The target is a tetratricopeptide repeat protein from Hyphomicrobiales, possibly a single domain of the full protein. Its binding site, addressed here by a 119-residue nanobody (VHH), spans several helices and nearby loops.

Target sequence: MSAFSKTARTLAVLASLTWAGMAAAQTVEVAPGVQVTKKTYSAPINEQPFYGFAEKTPELRATDERFVSALTQAAGTRQRAFEETTLRGWRAIGSGNIAEAAQRFNQAFLLAPEQSGVYHGFAAVVQVRFNDPAFAEELFKIARKQPNPSKNLNADYGRFLLIAKRPGDAQPVLEQAVIDAPNFGDAWSNLAFARIQNGDRAGACTAADEAAKRNPSVNASRDRSPHRAW

Starting nanobody: QGQLVESGGGLVQPGGSLRLSCADAGSNLAYFRMAWYRQAPGKERELVARINFDGSTNYADFVKGRFTISRDNAKSTLYLQMNSLKPEDTAMYYCARLIVFSGSREIYWGQGTRVTVSA

The predicted pose of the binder on its target:
């Protein structure tokens, strides 16, 4: 009866080898049902995603609770506090103060850790400050599944995919982006570029025409305002 | 807050060349649209050249092939090579970071470097 034992041992060894052949990346549950890879950087904890996954003392947790309560009272609702805080995060991105942006998105995380805007904001910080495209994409994908996505989320993710030289992946994302934000001319321009790279000249021309309707000519001689981006 | 620092300006004779540099420590230039603007005395600031995230470039009509914008992402540095300089190119030249996230189209400016083209 040794043949059955050898077969069972052989199957167990093969099954063990297949499971033991890969170590899973460490993940952290940051909100109910939301898992992220534990990625940390050489920066102050409040200037990187999720406070650097730092364990908080009871005093720090109480400070966070007082902070959240004060913002909610000032804004009238927790949702309004979240929206104001994320807006300040994006304004900090716009001014080039990415460390401040990270702080604002961490505060948004305290306010509403389930909402899309947290992960969208952290994806921008990770791209720009830490140049970690793998983690940035993980965060974009989470943002796309979470409630209350910005109308600009898919425009930002599609642009990320174009920078990564992945026009095949970018095109369907940018097709959704122009549905979500049809007046955003840069989303149409990026869709046109993706379509050219994917061999769809007719679709690229259509998207370029839509971009021209929303944006003035991109001729450099016409962009004379120091206060407007193209 | 990221600081844009221009250099390479100076005095040059007509027909000469200059290379402007703009250092942007602390930001990955690949994720931004970068540009050079200029402002002549008594005039409004105007776009000279722009480089997009995909490496494509746009030039003002007055450039007429004389200038080349480029970047080195490893050095976080933007360049403007200026050849065949003319007296009308005399201006303060500004590096700009154009942020396009979440529908924003804001411009962040450097302090500028002076270019003087004198006969």
């Amino acid at each position: 009866m040794s043949a059955f034992s050898k077969t069972a041992r052989t199957l167990a060894v093969l099954a063990s080898l297949t499971w033991a052949g890969m170590a899973a990346a460490q993940t952290v549950e940051v909100a109910p049902g939301v898992q992220v890879t534990k990625k940390t950087y050489s920066a102050p904890i409040n200037e990187q995603p999720f406070y650097g996954f730092a364990e908080k003392t009871p005093e720090l947790r109480a400070t966070d609770e007082r902070f959240v309560s004060a913002l909610t009272q000032a804004a009238g609702t927790r949702q309004r506090a979240f929206e104001e805080t994320t807006l300040r995060g994006w304004r900090a991105i716009g001014s080039g103060n990415i460390a401040e942006a990270a702080q604002r998105f961490n505060q948004a995380f305290l306010l509403a850790p389930e909402q899309s805007g947290v992960y969208h904001g952290f994806a921008a910080v990770v791209q720009v400050r830490f140049n970690d495209p793998a983690f940035a994409e993980e965060l974009f994908k989470i943002a796309r599944k979470q409630p209350n996505p910005s109308k600009n989320l898919n425009a930002d993710y599609g642009r990320f995919l174009l920078i990564a030289k992945r026009p095949g992946d970018a095109q369907p994302v940018l097709e959704q982006a122009v549905i979500d934000a049809p007046n955003f001319g840069d989303a149409w321009s990026n869709l046109a570029f993706a379509r050219i790279q994917n061999g769809d000249r007719a679709g690229a021309c259509t998207a370029a025409d839509e971009a021209a309707k929303r944006n003035p000519s991109v001729n450099a001689s016409r962009d004379r305002s120091p206060h407007r981006a193209w | 807050q990221g600081q844009l620092v221009e250099s390479g300006g100076g005095l040059v004779q007509p027909g000469g060349s200059l290379r402007l540099s703009c250092a942007d420590a602390g930001s990955n230039l690949a994720y931004f649209r970068m540009a050079w603007y200029r402002q002549a005395p008594g005039k409004e600031r105007e776009l000279v050249a722009r480089i997009n995230f995909d490496g494509s470039t746009n030039y003002a009509d007055f450039v007429k092939g004389r200038f080349t914008i480029s970047r080195d992402n490893a050095k976080s540095t933007l360049y403007l090579q200026m050849n065949s300089l003319k007296p009308e190119d005399t201006a303060m030249y500004y590096c700009a970071r154009l942020i396009v996230f979440s529908g924003s189209r804001e411009i962040y400016w450097g302090q500028g470097t002076r270019v003087t083209v004198s006969a």

Residues are numbered sequentially along each chain, without an antibody numbering scheme. All structures, and all gains, losses and neutral effects, are computed rather than measured.

At one end of the site, target W90, I93, A124 and V128 form a nonpolar patch, with G94 alongside. Target R159, L162, I163 and F193 offer another largely nonpolar surface, and the site continues to the acidic D186 and the C-terminal W230. Each candidate is compared with the parent, meaning the best design up to that point, which is initially the starting nanobody. All edits are in the binder.

R50K replaces a CDR2 arginine that hydrogen-bonds to the backbone of target V218 and rests against target W230. If R50K is introduced, binding is predicted to stay about the same. The lysine keeps the W230 contact but loses the hydrogen bond, while binder Y37 and I107 reach target P226 and binder R105 makes a backbone hydrogen bond with target H227. The lost bond seems either dispensable or offset by these additions. The parent is retained.

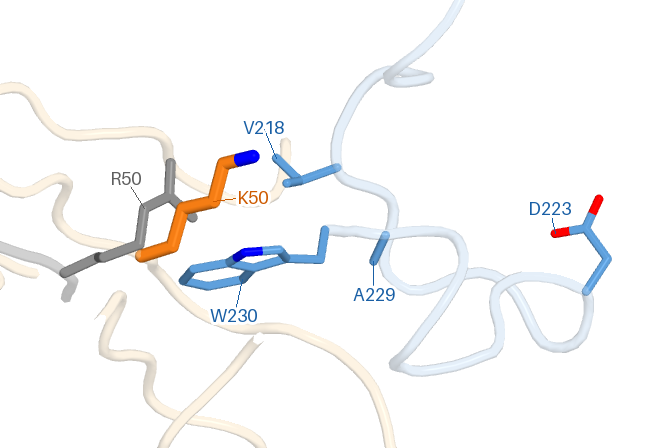
R50K beside target V218, D223, A229 and W230, with the old side chain in gray, the new one in orange and target residues in blue. Only one of the repeated predictions is pictured each time, with dashes for its possible hydrogen bonds; only those that persist from model to model count as bonds in the text.

F32Y adds a hydroxyl to a CDR1 ring that lies against target V128. The variant's modelled grip on the target is no tighter or looser than before. Its placement is too uncertain to show what the hydroxyl does, and F32 stays.

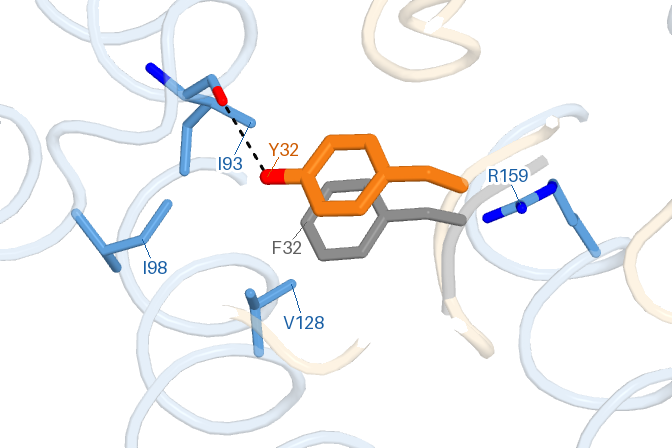
F32Y with target I93, I98, V128 and R159.

F53Y makes the same chemical change in CDR2, where the phenylalanine contacts target R159, L162, I163 and N190. On this prediction, F53Y would make binding essentially no different. Here too the complex cannot be modelled reliably, so no structural explanation is available. The edit is not kept.

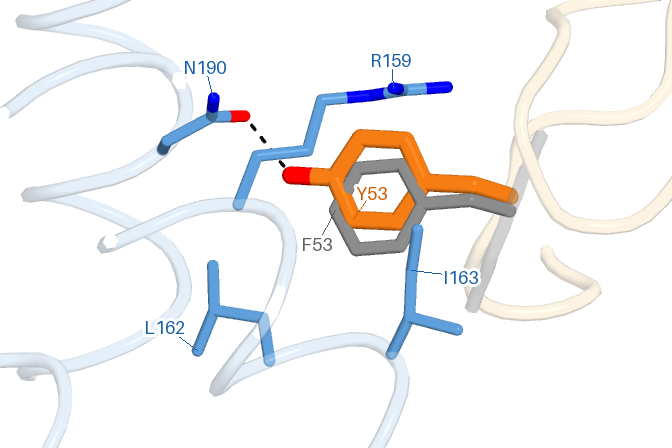
F53Y with target R159, L162, I163 and N190.

L98G removes a CDR3 side chain that only grazes target W230. With this edit in place, the binder is expected to hold the target as before. The glycine has no persistent target contact, which suggests that the leucine adds little to the interface. The parent is unchanged.

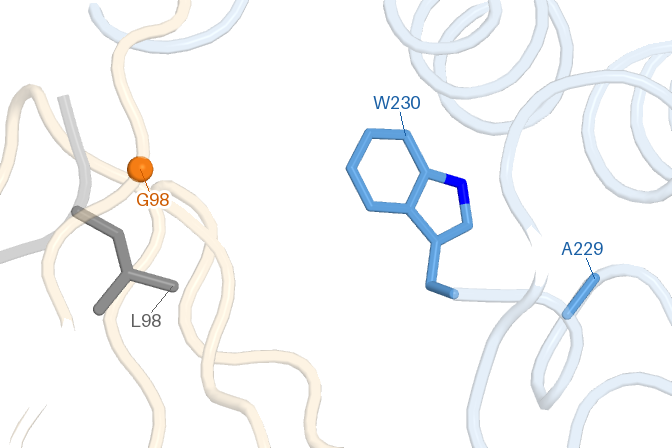
L98G near target A229 and W230.

R33H alters the CDR1 arginine that forms a salt bridge with target D186. Predicted affinity for R33H is essentially unaltered. The shorter, mostly uncharged histidine gives up the bridge and leans on target W230, while binder Y31 gains a hydrogen bond to the backbone of target Q127. The new contacts may roughly repay the lost charge pair. The edit is not carried forward.

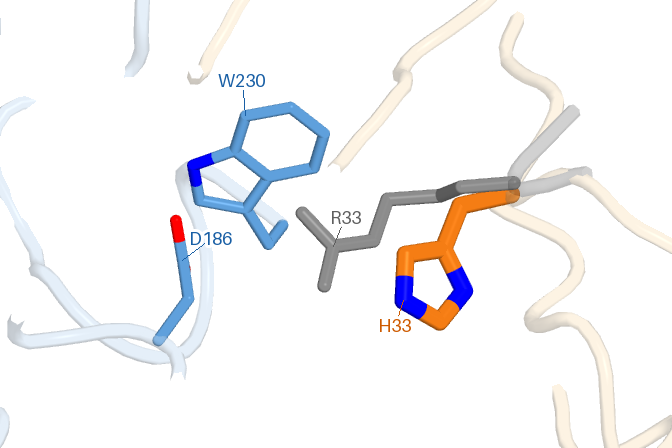
R33H with target D186 and W230.

Y59L changes a CDR2 tyrosine that has no lasting contact with the target. The computed effect of Y59L on binding is neutral. The leucine brushes target V218, binder L47 settles against that same residue, and binder I107 meets target P226. Meanwhile target D186 loses its contact with binder V100 and its salt bridge with binder R105. These gains and losses plausibly cancel, and the parent stands.

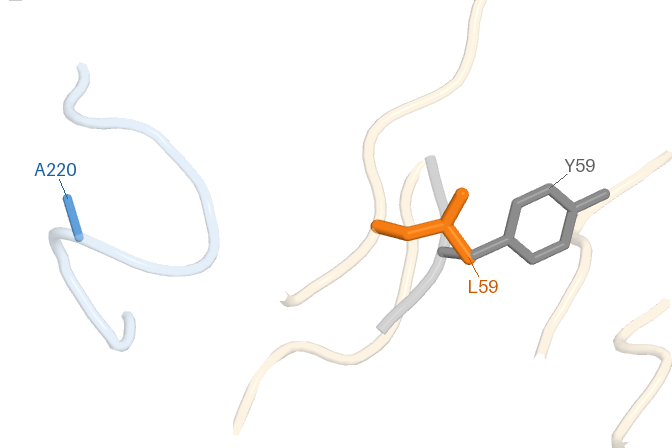
Y59L near target A220.

N28Q lengthens a CDR1 residue that shares a main-chain hydrogen bond with target V128 and also hydrogen-bonds to target N131. If N28Q is introduced, binding is expected to remain much as it is. The glutamine makes neither bond and only skims V128, and binder V100 leaves target D186. The contacts do not explain why these losses cost so little. N28 is retained.

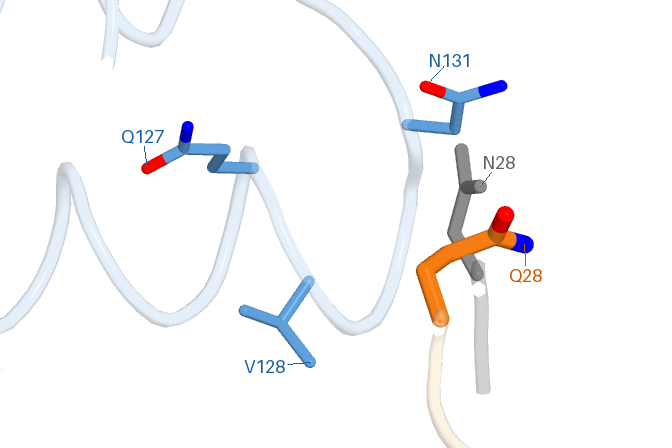
N28Q with target Q127, V128 and N131.

G103Y places a large ring at a CDR3 glycine that lightly touches target N152 and F184. The variant's predicted grip is about as tight as the parent's. The tyrosine lies against target L87, W90 and S150, but the binder shifts, and its R105 meets target F184 while losing the salt bridge to target D186. The added surface may be balanced by the cost of rearranging. The edit is set aside.

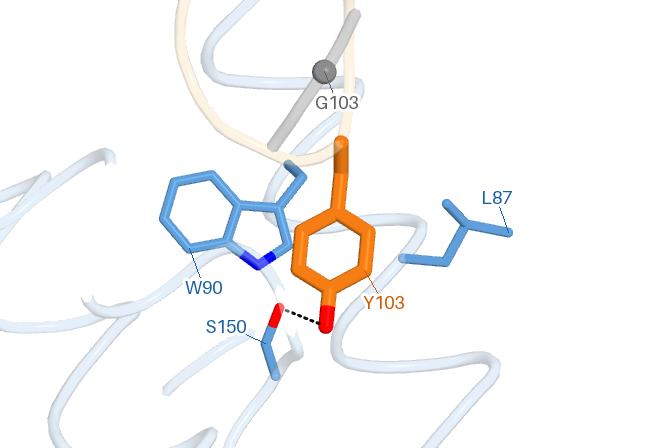
G103Y with target L87, W90 and S150, the old binder laid onto the new pose.

F101E puts a carboxylate in place of the CDR3 ring that sits among target W90, I93, A124 and V128. On this prediction, F101E would make binding weaker. The variant has no dependable pose, so its contacts are unknown. A likely reason for the loss is that glutamate cannot replace the ring's hydrophobic packing, and burying its charge in this patch would be costly. F101 stays.

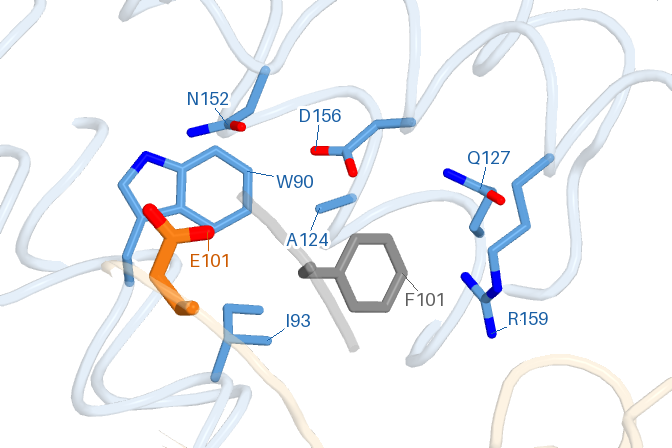
F101E laid onto the parent's pose, with target W90, I93, A124, Q127, N152, D156 and R159.

D54F exchanges a CDR2 aspartate, which rests against target F193, for an aromatic residue. Once D54F is adopted, the binder is predicted to bind more tightly. The new ring contacts target L162, I163, F193 and W230. Binder N52 also reaches W230, a backbone hydrogen bond to target R159 passes from binder Y31 to V100, and binder F53 gives up target L162. A hydrophobic ring probably suits these nonpolar neighbours better than a carboxylate that prefers water. This candidate becomes the parent.

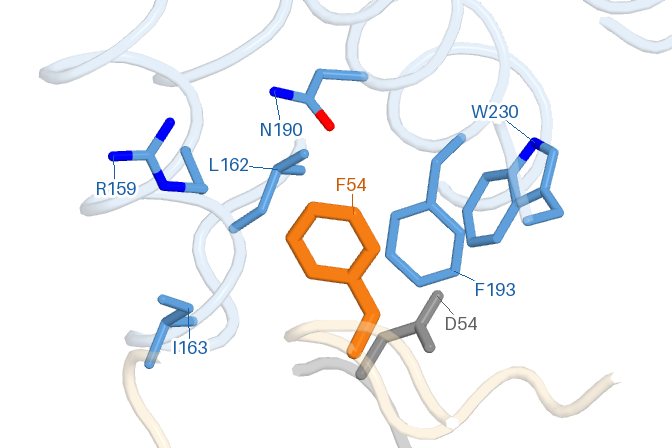
D54F with target R159, L162, I163, N190, F193 and W230.

R105Y replaces a CDR3 arginine that is salt-bridged to target D186. Predicted affinity for R105Y is compromised. The tyrosine lies against target N215 and P216, and the binder moves. Its I99 and F101 both lose target I93, F101 meets target R91, and the backbone bond to target R159 returns from binder V100 to Y31. Because Y59L and G103Y lose the same salt bridge without a clear penalty, the wider displacement may matter more than the charge pair alone. The parent keeps R105.

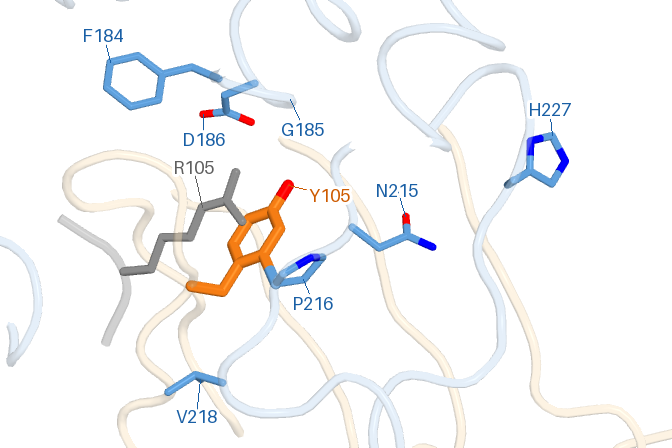
R105Y with target F184, D186, N215, P216 and H227.

R33K changes the basic group that CDR1 presents in its salt bridge with target D186. The modelled effect of R33K on binding is positive. The lysine preserves the bridge, packs against target W230 and hydrogen-bonds to that residue's backbone, although binder R50 loses a salt bridge with target D223. Arginine here engages D186, and histidine, tried in the earlier parent, engages W230. Lysine's advantage may be that it reaches both. The parent is now R33K/D54F.

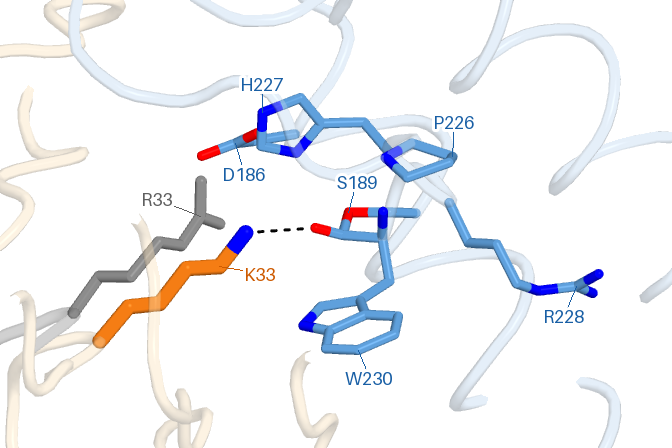
R33K with target D186, S189, P226, H227, R228 and W230.

N52Y enlarges a CDR2 asparagine that lies against target W230. If N52Y is introduced, binding is predicted to weaken. The tyrosine finds no stable contact, the binder is repositioned, and its K33 and R50 both lose hold of W230. Binder F32 gains target I93 and binder E106 forms a salt bridge with target R91, apparently without making up the difference. The ring may be too bulky for the cluster around W230, and the edit is dropped.

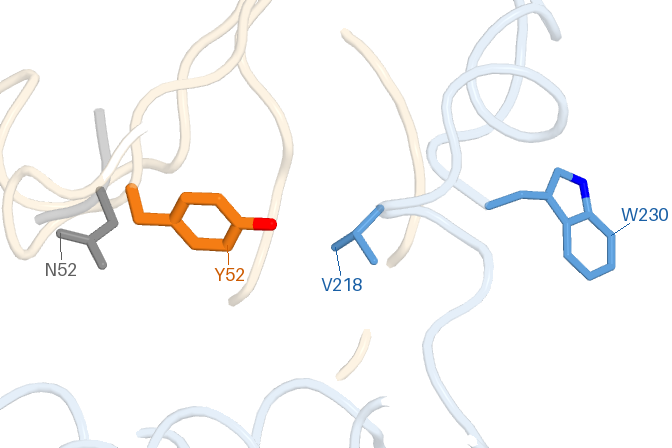
N52Y with target V218 and W230.

R97H shortens a CDR3 residue that hydrogen-bonds to the backbone of target S95. The variant's computed grip is neither tighter nor looser than before. The histidine makes no sustained target contact, and the binder shifts so that its A35 meets target W230 and its E106 meets target G94. Binder R105 moves off target D186 and N215. The exchange appears roughly even, and R97 remains.

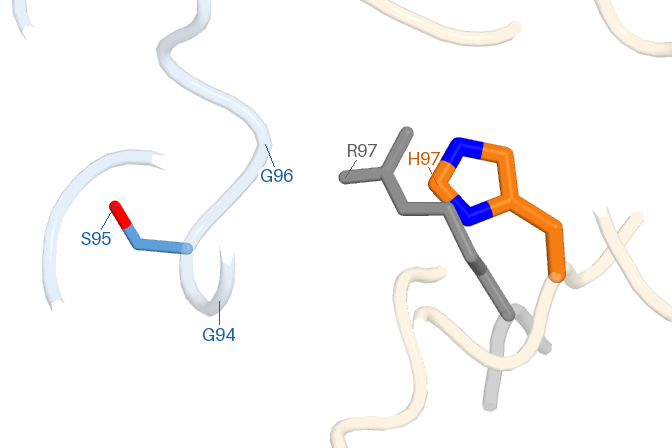
R97H with target G94, S95 and G96.

S104G removes a small CDR3 side chain in glancing contact with target F184. On this prediction, S104G would make binding weaker. The glycine has no regular partner on the target, and so small a change in contacts does not explain the result. One possibility is that glycine loosens the loop carrying binder F101 and S102. The parent keeps S104.

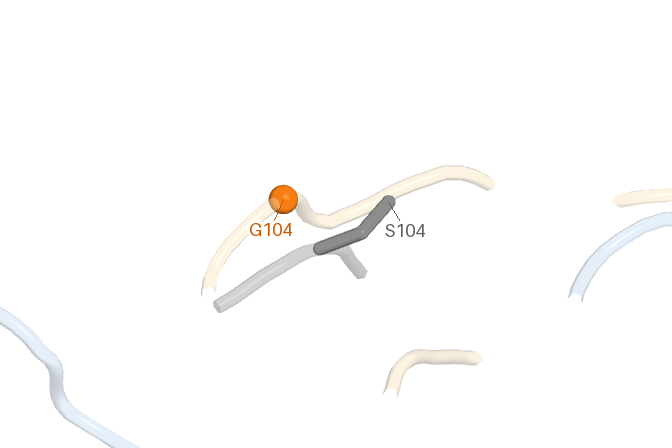
S104G, with no target residue close enough to be drawn.

I99S substitutes a small polar residue for a CDR3 isoleucine that presses against target I93 and G94. Once I99S is adopted, the binder is predicted to bind far more tightly. The serine itself scarcely touches those residues, but binder R97 now hydrogen-bonds to the backbone of target I93, and binder E106 and Y108 settle on target G94 and G96, respectively. Target R159 loses its backbone bond from binder V100 and its contact with binder F101, and binder R105 comes off target D186. The branched isoleucine may have held neighbouring residues away from this glycine-rich stretch, where a smaller side chain allows a closer fit. The edit is kept.

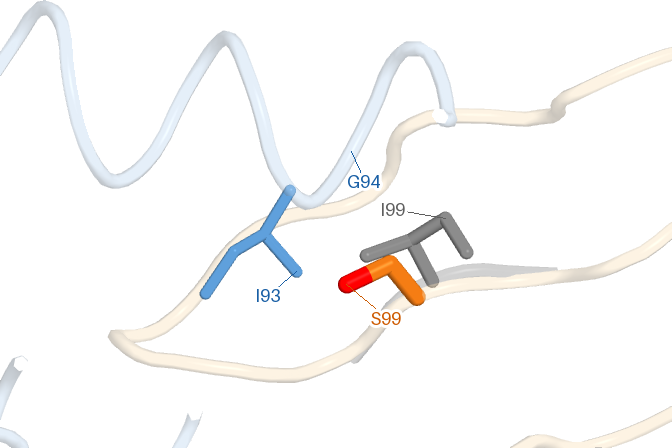
I99S with target I93 and G94.

The best design overall is R33K/D54F/I99S. It is predicted to bind far better than the starting nanobody, and its interface is modelled with confidence.

Final sequence: QGQLVESGGGLVQPGGSLRLSCADAGSNLAYFKMAWYRQAPGKERELVARINFFGSTNYADFVKGRFTISRDNAKSTLYLQMNSLKPEDTAMYYCARLSVFSGSREIYWGQGTRVTVSA

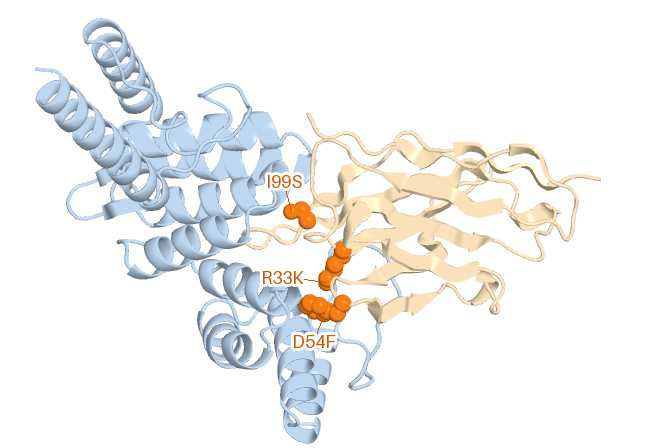
The whole final complex, with the target in pale blue, the binder in pale orange and the side chains that differ from the start as orange spheres.

The predictions favor a binder that covers both nonpolar surfaces with aromatic rings. Binder F101 occupies the patch of target W90, I93, A124 and V128, with binder Y31 and F32 also against V128. Binder S102 adds backbone hydrogen bonds to target N152 and D156, although neither it nor Y31 is tested by an edit. On the other surface, binder F53 meets target R159 and I163, and binder F54 covers target L162, I163 and F193. At both binder positions 54 and 101, phenylalanine is favored over the acidic residue compared with it.

Elsewhere the predictions favor side chains of suitable size and reach. These are lysine at binder position 33, linking target D186 and W230, the compact asparagine at 52 beside target W230, and serine rather than isoleucine at 99, facing target I93 and G94. They disfavor tyrosine at binder positions 52 and 105 and glycine at 104. Extra contact alone, as with G103Y, does not ensure a predicted gain, and a side chain is best judged together with its effect on how the rest of the binder sits.